# Designing a minibinder for a bacterial response regulator

The target is a bacterial response regulator, or possibly one domain of it. Its site combines a long, mostly looped segment, rich in aromatic residues and interrupted by a short helix, with an adjoining strand.

Target sequence: MIFPLNYKINNYKLSLQKKDSKMKKILILEDEANQRTLYTNILSDAGFYISAAASCSEAVQLANIENYDLAVVDLKLETENGLDAIKKILTINKKIKIVIHTSYAEYKQDMQTWSADAYVIKSSDSSELIATIHNLLGEIKE

The binder has 67 residues and meets the site with two helices.

Starting sequence: EELTKEEYQEILDILNGLTQIAGRLYEFYKKKGNKKLAEIAAKLFAYYANLFFFVKKEYREFLERNQ

Computed backbone of the complex, before any changes:
């Protein structure tokens, strides 16, 4: 039995639009406004849906509202520890991928206590960050 | 052939130590004002950190299939 062709075509088109328009959602935690805007633009141009937070509390609020696939977190936050922010985000969303994107190397904390999937040093060339994000998002099973 | 639980833990301990060494080198060269060597040390830190994360992911998958 064939239902009205228009109904099947519309449901098929709606299903394809949802699948094709399911952009991966990335949360950026960066307290420096120029860098926050820069990386928001870079990752948006790469085809991601971006929400940007200037603080841990804002990142937590956003993570409670939407289901992000990945977070890009700077460890060097003016008033907070980025590692603690990551733990709070993971408490809300246990499956989120975490990319640390920072300008320094932290040596005083045991790596075994870290909850991250990748570490990328900030650079004028963002190709490593974008490639890292694609690799991690390719590991997500839907 | 396949790594044991204890071998995974040993590899992770080694990589954790390598990240700490690289991070200490970064701080040393940064304090001396040597930007080039500090940059190299930071990249070395990132390399060992990413290898740590890769091995940790494989260890989690090992634990899941050996439940």
């Amino acid at each position: 039995m064939i239902f009205p062709l228009n109904y099947k075509i519309n449901n098929y088109k709606l299903s394809l639009q949802k699948k094709d328009s399911k952009m991966k959602k990335i949360l950026i935690l960066e307290d420096e406004a120029n860098q926050r805007t820069l990386y928001t633009n870079i990752l948006s141009d790469a085809g991601f849906y971006i929400s940007a937070a200037a603080s841990c509390s804002e990142a937590v609020q956003l993570a409670n509202i939407e289901n992000y696939d990945l977070a890009v977190v700077d460890l060097k936050l003016e008033t907070e520890n980025g590692l603690d922010a990551i733990k709070k985000i993971l408490t809300i969303n246990k499956k989120i991928k975490i990319v640390i994107h920072t300008s320094y190397a932290e040596y005083k904390q045991d790596m075994q206590t870290w909850s991250a999937d990748a570490y990328v040093i900030k650079s004028s060339d963002s190709s490593e960050l974008i490639a890292t994000i694609h690799n991690l998002l390719g590991e997500i099973k839907e | 052939e396949e790594l044991t639980k204890e071998e995974y833990q040993e590899i992770l301990d080694i990589l954790n130590g390598l990240t700490q060494i690289a991070g200490r080198l970064y701080e040393f060269y940064k304090k001396k004002g040597n930007k080039k060597l500090a940059e190299i040390a930071a990249k070395l830190f990132a390399y060992y950190a990413n290898l740590f994360f890769f091995v940790k992911k494989e260890y989690r998958e090992f634990l899941e299939r050996n439940q």

All structures and outcomes here come from computation, with no experiment behind them. Each step edits the working design, meaning the best design so far. Edited residues always belong to the binder, and the partners they touch belong to the target.

## Helix 2 and the target's loop and strand

Q: Ala42 only grazes the target's Ala105 and Ile121, while Lys56 hydrogen-bonds to the backbone of Gln112 and Trp114. What does Ala42→Leu/Lys56→Arg do?

A: The variant is predicted to bind better and becomes the working design. Leu42 rests against Ala105 and Ile121, and Arg56 bonds to the backbone of Trp114 and Ala116. Leucine probably fills a hydrophobic gap, while arginine offers several donors to backbone carbonyls. Either edit could supply the gain.

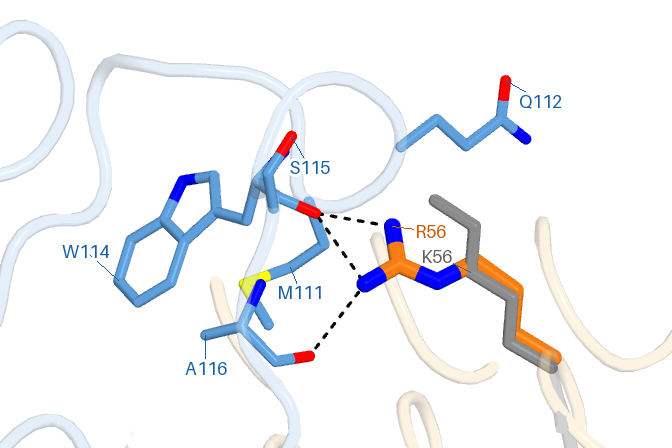
Lys56→Arg near target Gln112, Trp114 and Ala116, with the old side chain gray, the new one orange and target residues blue. In every panel, a dashed line is a polar contact in that particular model; the text goes by what most predictions agree on, which may be fewer bonds.

Q: Phe53 lies across Met111, Trp114, Ala116, Asp117 and Ala118, beside the backbone bonds of Arg56. How does Phe53→Glu/Arg56→Gln fare?

A: It is predicted to bind far worse and is dropped. The binder cannot be placed reliably, so its new contacts are unknown. Plausibly, a carboxylate suits this largely nonpolar patch poorly, and glutamine cannot reproduce arginine's bonds.

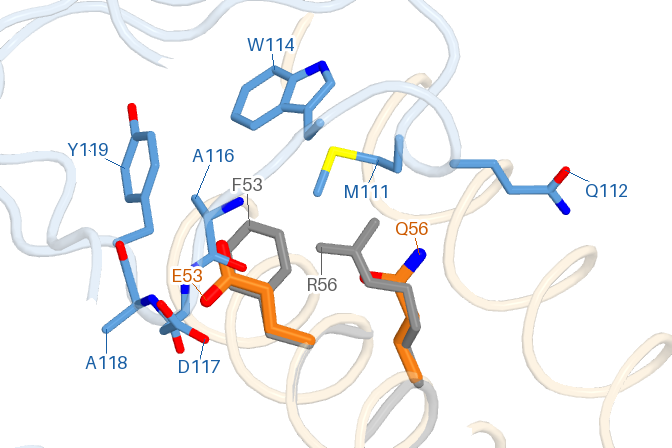
Phe53→Glu/Arg56→Gln, overlaid on the earlier pose, near target Met111, Trp114 and Ala116.

Q: Leu42 touches Ala105 and Ile121, and Phe53 covers the patch around Met111. What follows from Leu42→Asp/Phe53→Leu?

A: This pair is predicted to be severely damaging and is not kept. Asp42 meets Tyr104 instead of leucine's partners, and Leu53 loses Trp114. Putting a charge beside hydrophobic residues may be costly, though this step cannot separate the edits.

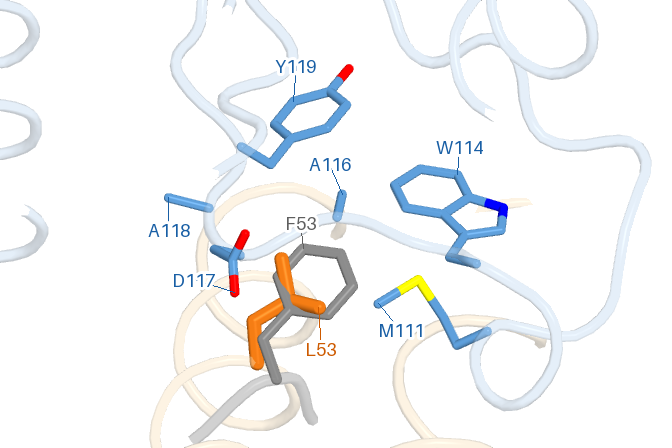
Phe53→Leu beside target Met111, Trp114 and Ala118.

## Both helices along the aromatic loop

Q: Gly23, on helix 1, scarcely reaches Ala105 and Tyr107, while Arg56 bonds to the target's backbone. What is the effect of Gly23→Met/Arg56→Tyr?

A: Binding is predicted to be far worse, so the working design stands. Met23 touches Ala105, but the binder's Arg24 and Glu27 lose Tyr107. Tyr56 merely brushes Gln112 and makes no backbone bonds. Both the missing bonds and crowding at position 23 could contribute.

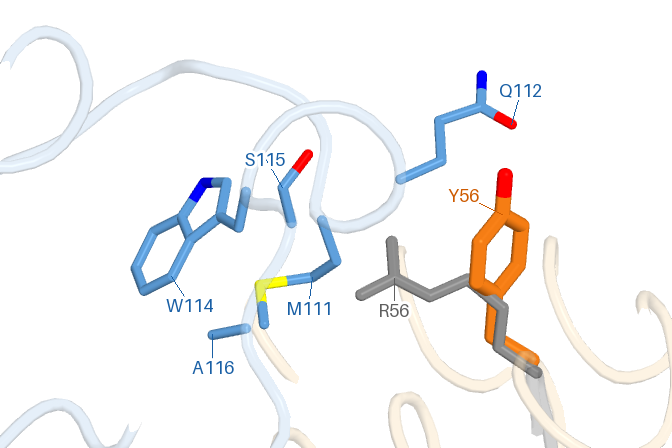
Arg56→Tyr near target Gln112, Trp114 and Ala116.

Q: Arg24 leans on Tyr107, and Tyr26 touches Ala105 while bonding to the Ser103 backbone. What happens with Arg24→Met/Tyr26→Trp?

A: The edits are predicted to be advantageous, and both are carried forward. Met24 keeps Tyr107, and Trp26 gives up the hydrogen bond but lies against Tyr104 and Ala105. The target's Tyr107 also gains a bond from Glu27 and contact with Phe45. Together, the new side chains seem to give the loop's tyrosines a better nonpolar surface to rest on.

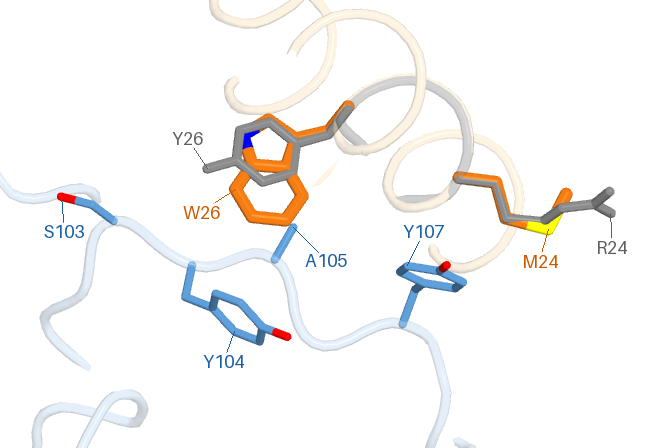
Arg24→Met/Tyr26→Trp with target Ser103, Tyr104, Ala105 and Tyr107.

## The contact face of helix 2 and its surroundings

Q: Leu42 now contacts Ser103, Ala105 and Ile121, and Phe53 still reaches Met111 and Trp114. How does Leu42→Phe/Phe53→Ile compare?

A: It is predicted to bind worse and is set aside. Phe42 adds Tyr104 and Tyr119, while Ile53 retains only Ala116, Asp117 and Ala118. Isoleucine, branched close to its backbone, may lack the reach needed here, and the wider contact at position 42 apparently does not compensate.

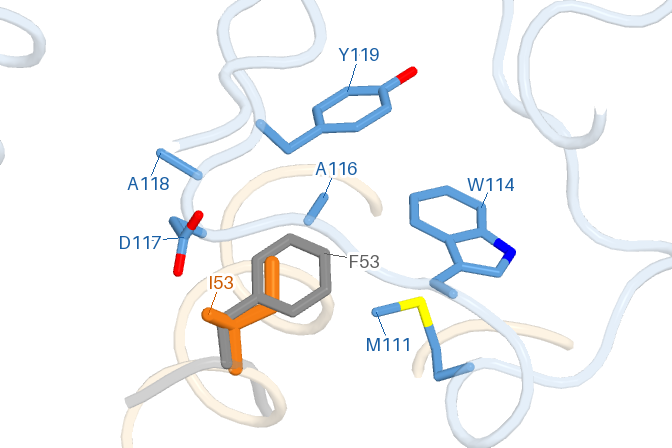
Phe53→Ile beside target Met111, Trp114 and Asp117.

Q: Ala46 sits against the strand's Tyr119 and Ile121, and Phe53 occupies the Met111 patch. What comes of Ala46→Ser/Phe53→Leu?

A: The pair is predicted to be tolerated, with essentially no change, and the working design stays. Ser46 keeps both partners. Leu53 holds Met111, Ala116 and Ala118, and the binder's Arg56 adds a bond to the Gln112 backbone. Serine is presumably small enough, and leucine sufficiently long and nonpolar. This also points to Asp42 as the likelier cause of the earlier loss with Leu53.

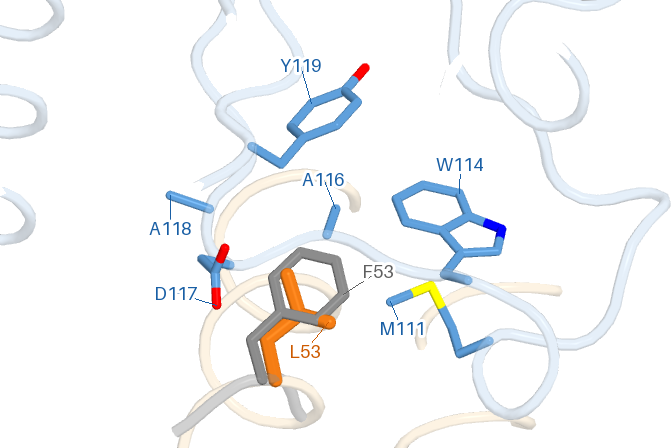
Phe53→Leu with target Met111, Ala116 and Ala118.

Q: Phe52 rests on Met111 and Gln112, whereas Lys57 hardly meets Glu139. What does Phe52→Leu/Lys57→Ser do?

A: The variant is predicted to bind worse and is discarded. Leu52 keeps both partners, and Ser57 has no lasting contact. Elsewhere, the binder's Phe45 loses Trp114 and its Ala46 loses Tyr119. Helix 2 may sit less snugly, despite new hydrogen bonds from helix 1.

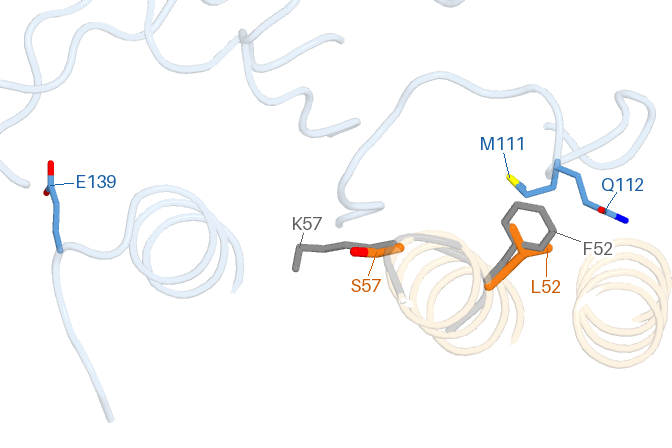
Phe52→Leu/Lys57→Ser with target Met111, Gln112 and Glu139.

Q: Asp13 just brushes Gln112, while Phe45 nestles among Ala105, Glu106, Tyr107, Trp114 and Tyr119. How does Asp13→Gln/Phe45→Tyr fare?

A: Predicted binding is about the same, and the edits are not adopted. Gln13 remains marginal. Tyr45 loses Tyr107 and Trp114 but bonds to the Glu106 backbone, so a polar gain may offset the lost packing.

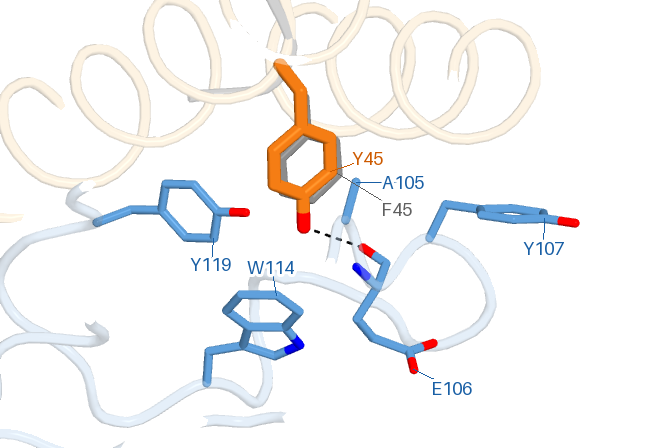
Phe45→Tyr among target Glu106, Tyr107, Trp114 and Tyr119.

Q: Gln20 hydrogen-bonds to Asp110, and Lys43 lightly touches Ile121. What results from Gln20→Phe/Lys43→Tyr?

A: These edits are predicted to be damaging and are left behind. Phe20 meets Tyr107 and Tyr43 meets Ile121, but the Asp110 bond disappears, as do the contacts of Phe45 with Trp114 and Ala46 with Tyr119. The added rings may unsettle the central fit.

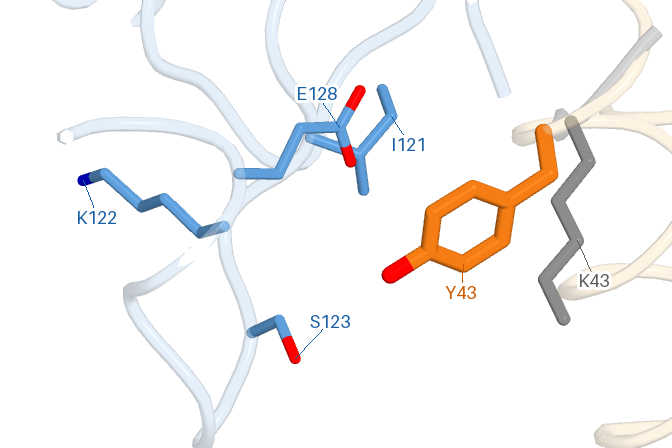
Lys43→Tyr near target Ile121, Lys122, Ser123 and Glu128.

Q: Asn16 touches Asp110 and Met111 and bonds to the Met111 backbone, while Phe53 spans the patch from Met111 to Ala118. What about Asn16→Trp/Phe53→Val?

A: The variant is predicted to bind far worse and is rejected. Trp16 spreads over Gln109, Asp110, Met111 and Trp114 without the backbone bond. Val53 reaches only Asp117, and the binder's Thr19 loses Met111. Valine probably leaves the patch underfilled, while tryptophan may displace its neighbors.

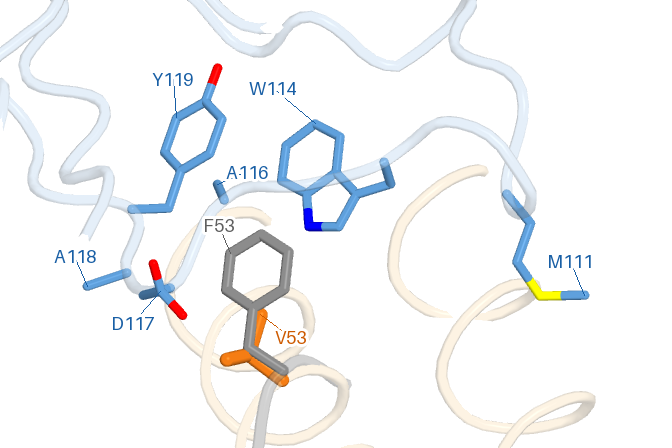
Phe53→Val beside target Met111, Trp114 and Asp117.

Q: Glu27 both touches and hydrogen-bonds to Tyr107, and Ala46 faces Tyr119 and Ile121. What is the effect of Glu27→Gln/Ala46→Ile?

A: It is predicted to be very damaging, so neither edit stays. Gln27 keeps contact but loses the bond, Ile46 has alanine's partners, and the binder's Phe45 loses Trp114. These modest changes do not fully explain so large a drop. Isoleucine may be too bulky where helix meets strand.

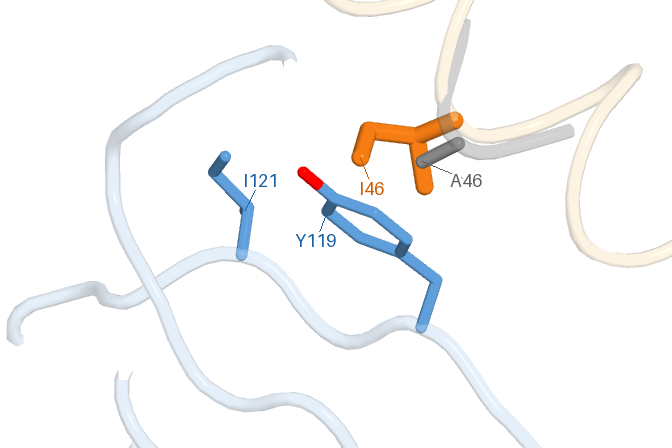
Ala46→Ile with target Tyr119 and Ile121.

## The surface around the target's Ala105

Q: Met24 lies on Tyr107, and Leu42 contacts Ser103, Ala105 and Ile121. What happens when Met24→Arg/Leu42→Ala restores their starting residues?

A: Binding is predicted to be worse, and the working design is retained. Arg24 still touches Tyr107, but Ala42 only skims Ile121, and the binder's Phe45 loses Tyr107 and Trp114. A reopened hydrophobic gap is a reasonable explanation, although position 24 may share responsibility.

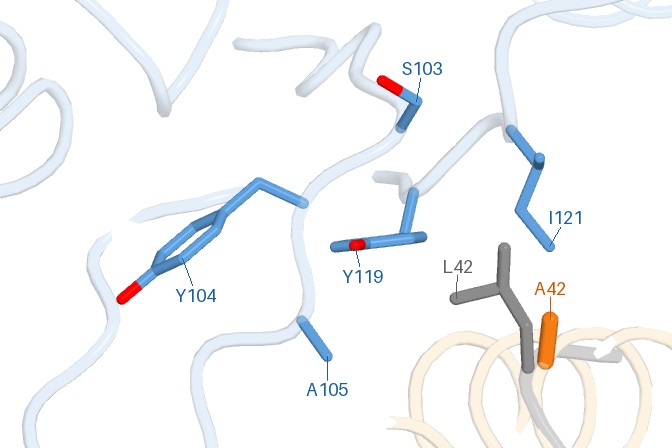
Leu42→Ala near target Ser103, Ala105 and Ile121.

Q: Gly23 makes faint contact with Ala105 and Tyr107, while Leu42 bridges Ser103, Ala105 and Ile121. How does Gly23→Leu/Leu42→Gln compare?

A: It is predicted to bind worse and is not kept. Leu23 presses on Ala105 and Tyr107, but Tyr107 loses its contact with Met24 and its bond to Glu27. Gln42 keeps only Ile121. Bulk at position 23 may obstruct neighboring side chains, and a polar amide probably suits position 42 less well.

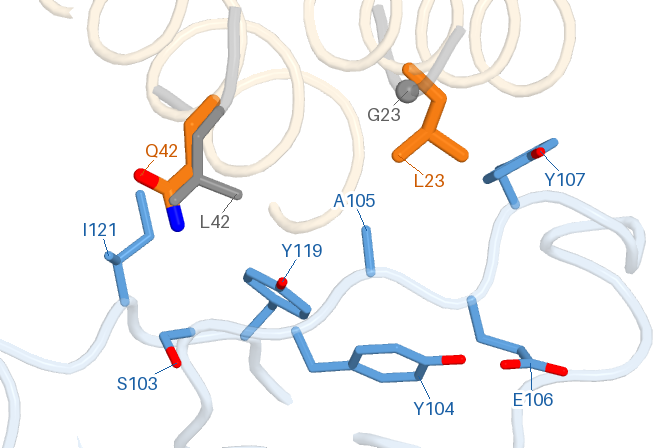
Gly23→Leu/Leu42→Gln with target Ala105, Tyr107 and Ile121.

Q: Phe45 touches Ala105, Glu106 and the aromatic Tyr107, Trp114 and Tyr119, while Phe53 also reaches Trp114 from the Met111 patch. What does Phe45→His/Phe53→Leu do?

A: The combination is predicted to be damaging and is dropped. His45 bonds to Tyr119 and the Glu106 backbone but loses Tyr107, and Leu53 keeps Met111, Ala116 and Ala118. Neither touches Trp114. Since Leu53 is tolerated in another pairing, the smaller, more polar histidine or the joint loss of Trp114 is the likelier cause.

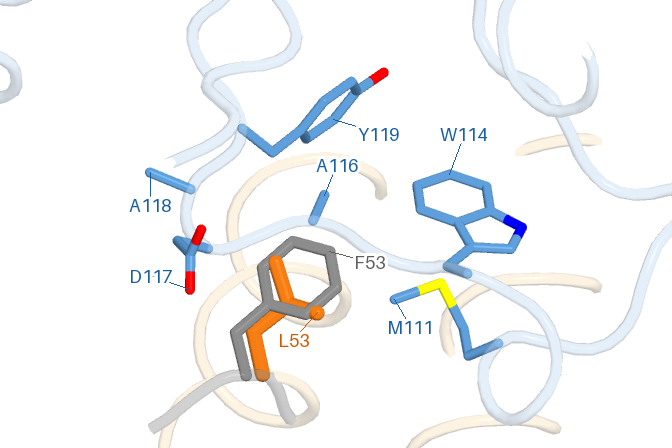
Phe53→Leu near target Met111, Trp114 and Tyr119.

## The backbone around the target's Trp114

Q: Gln20 bonds to Asp110, and Arg56 now bonds to the backbone of Met111, Trp114 and Ala116. What follows from Gln20→Asn/Arg56→Leu?

A: The variant is predicted to bind far worse and is discarded. The binder adopts a different pose, with Asn20 grazing Asn81 and Leu56 against Leu90. Leucine's side chain cannot donate hydrogen bonds, so an anchor for the original placement may be missing.

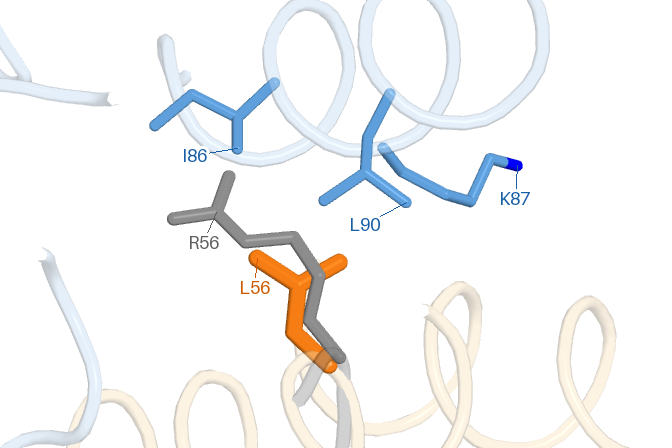
Arg56→Leu, with the earlier binder overlaid on the variant, near target Ile86, Lys87 and Leu90.

Q: Trp26 rests on Tyr104 and Ala105, and Arg56 holds the same stretch of backbone. How does Trp26→Tyr/Arg56→Ile fare?

A: The edits are predicted to be highly damaging, leaving the working design unchanged. The pose again shifts, with Tyr26 bonding to Glu106 and Ile56 touching Leu90. Earlier designs hold the original site with Tyr26, which suggests that losing arginine is the larger problem.

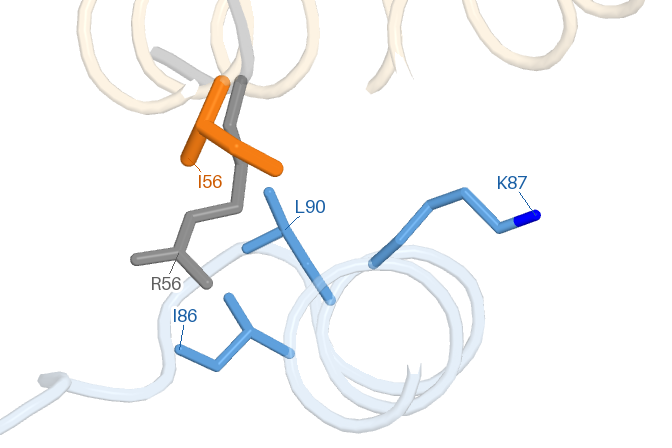
Arg56→Ile, with the earlier binder overlaid on the variant, beside target Ile86, Lys87 and Leu90.

## The whole interface

The best design overall carries Arg24→Met/Tyr26→Trp/Ala42→Leu/Lys56→Arg. It is predicted to bind far better than the start, and its interface is modelled with confidence.

Final sequence: EELTKEEYQEILDILNGLTQIAGMLWEFYKKKGNKKLAEIALKLFAYYANLFFFVRKEYREFLERNQ

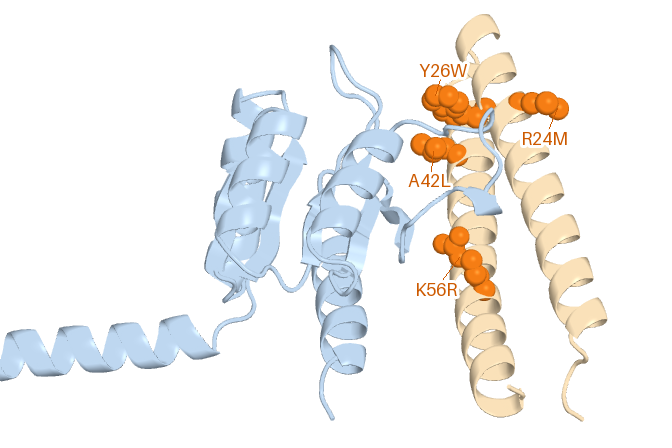
The final complex, with the target pale blue, the binder pale orange and side chains that differ from the start as orange spheres.

Because the edits come in pairs, preferences at single positions are inferences. On binder helix 2, the predictions favor arginine at 56 to bond with the target's backbone, next to a hydrophobic face of Leu42, Phe45, Phe52 and Phe53. Tyrosine at 45 or leucine at 53 can be tolerated, and position 46 suits a small residue such as alanine or serine.

On helix 1, they favor Met24 and Trp26 against the target's Tyr107 and Tyr104, glycine at 23, and hydrogen bonds from Asn16, Gln20 and Glu27.

The predictions argue against replacing Arg56, placing tiny or polar residues at 42, using valine, isoleucine or glutamate at 53, and adding bulk at 23 or 46. They favor filling nonpolar gaps while preserving the backbone bonds of Arg56 and the packing around the target's Met111 and Trp114.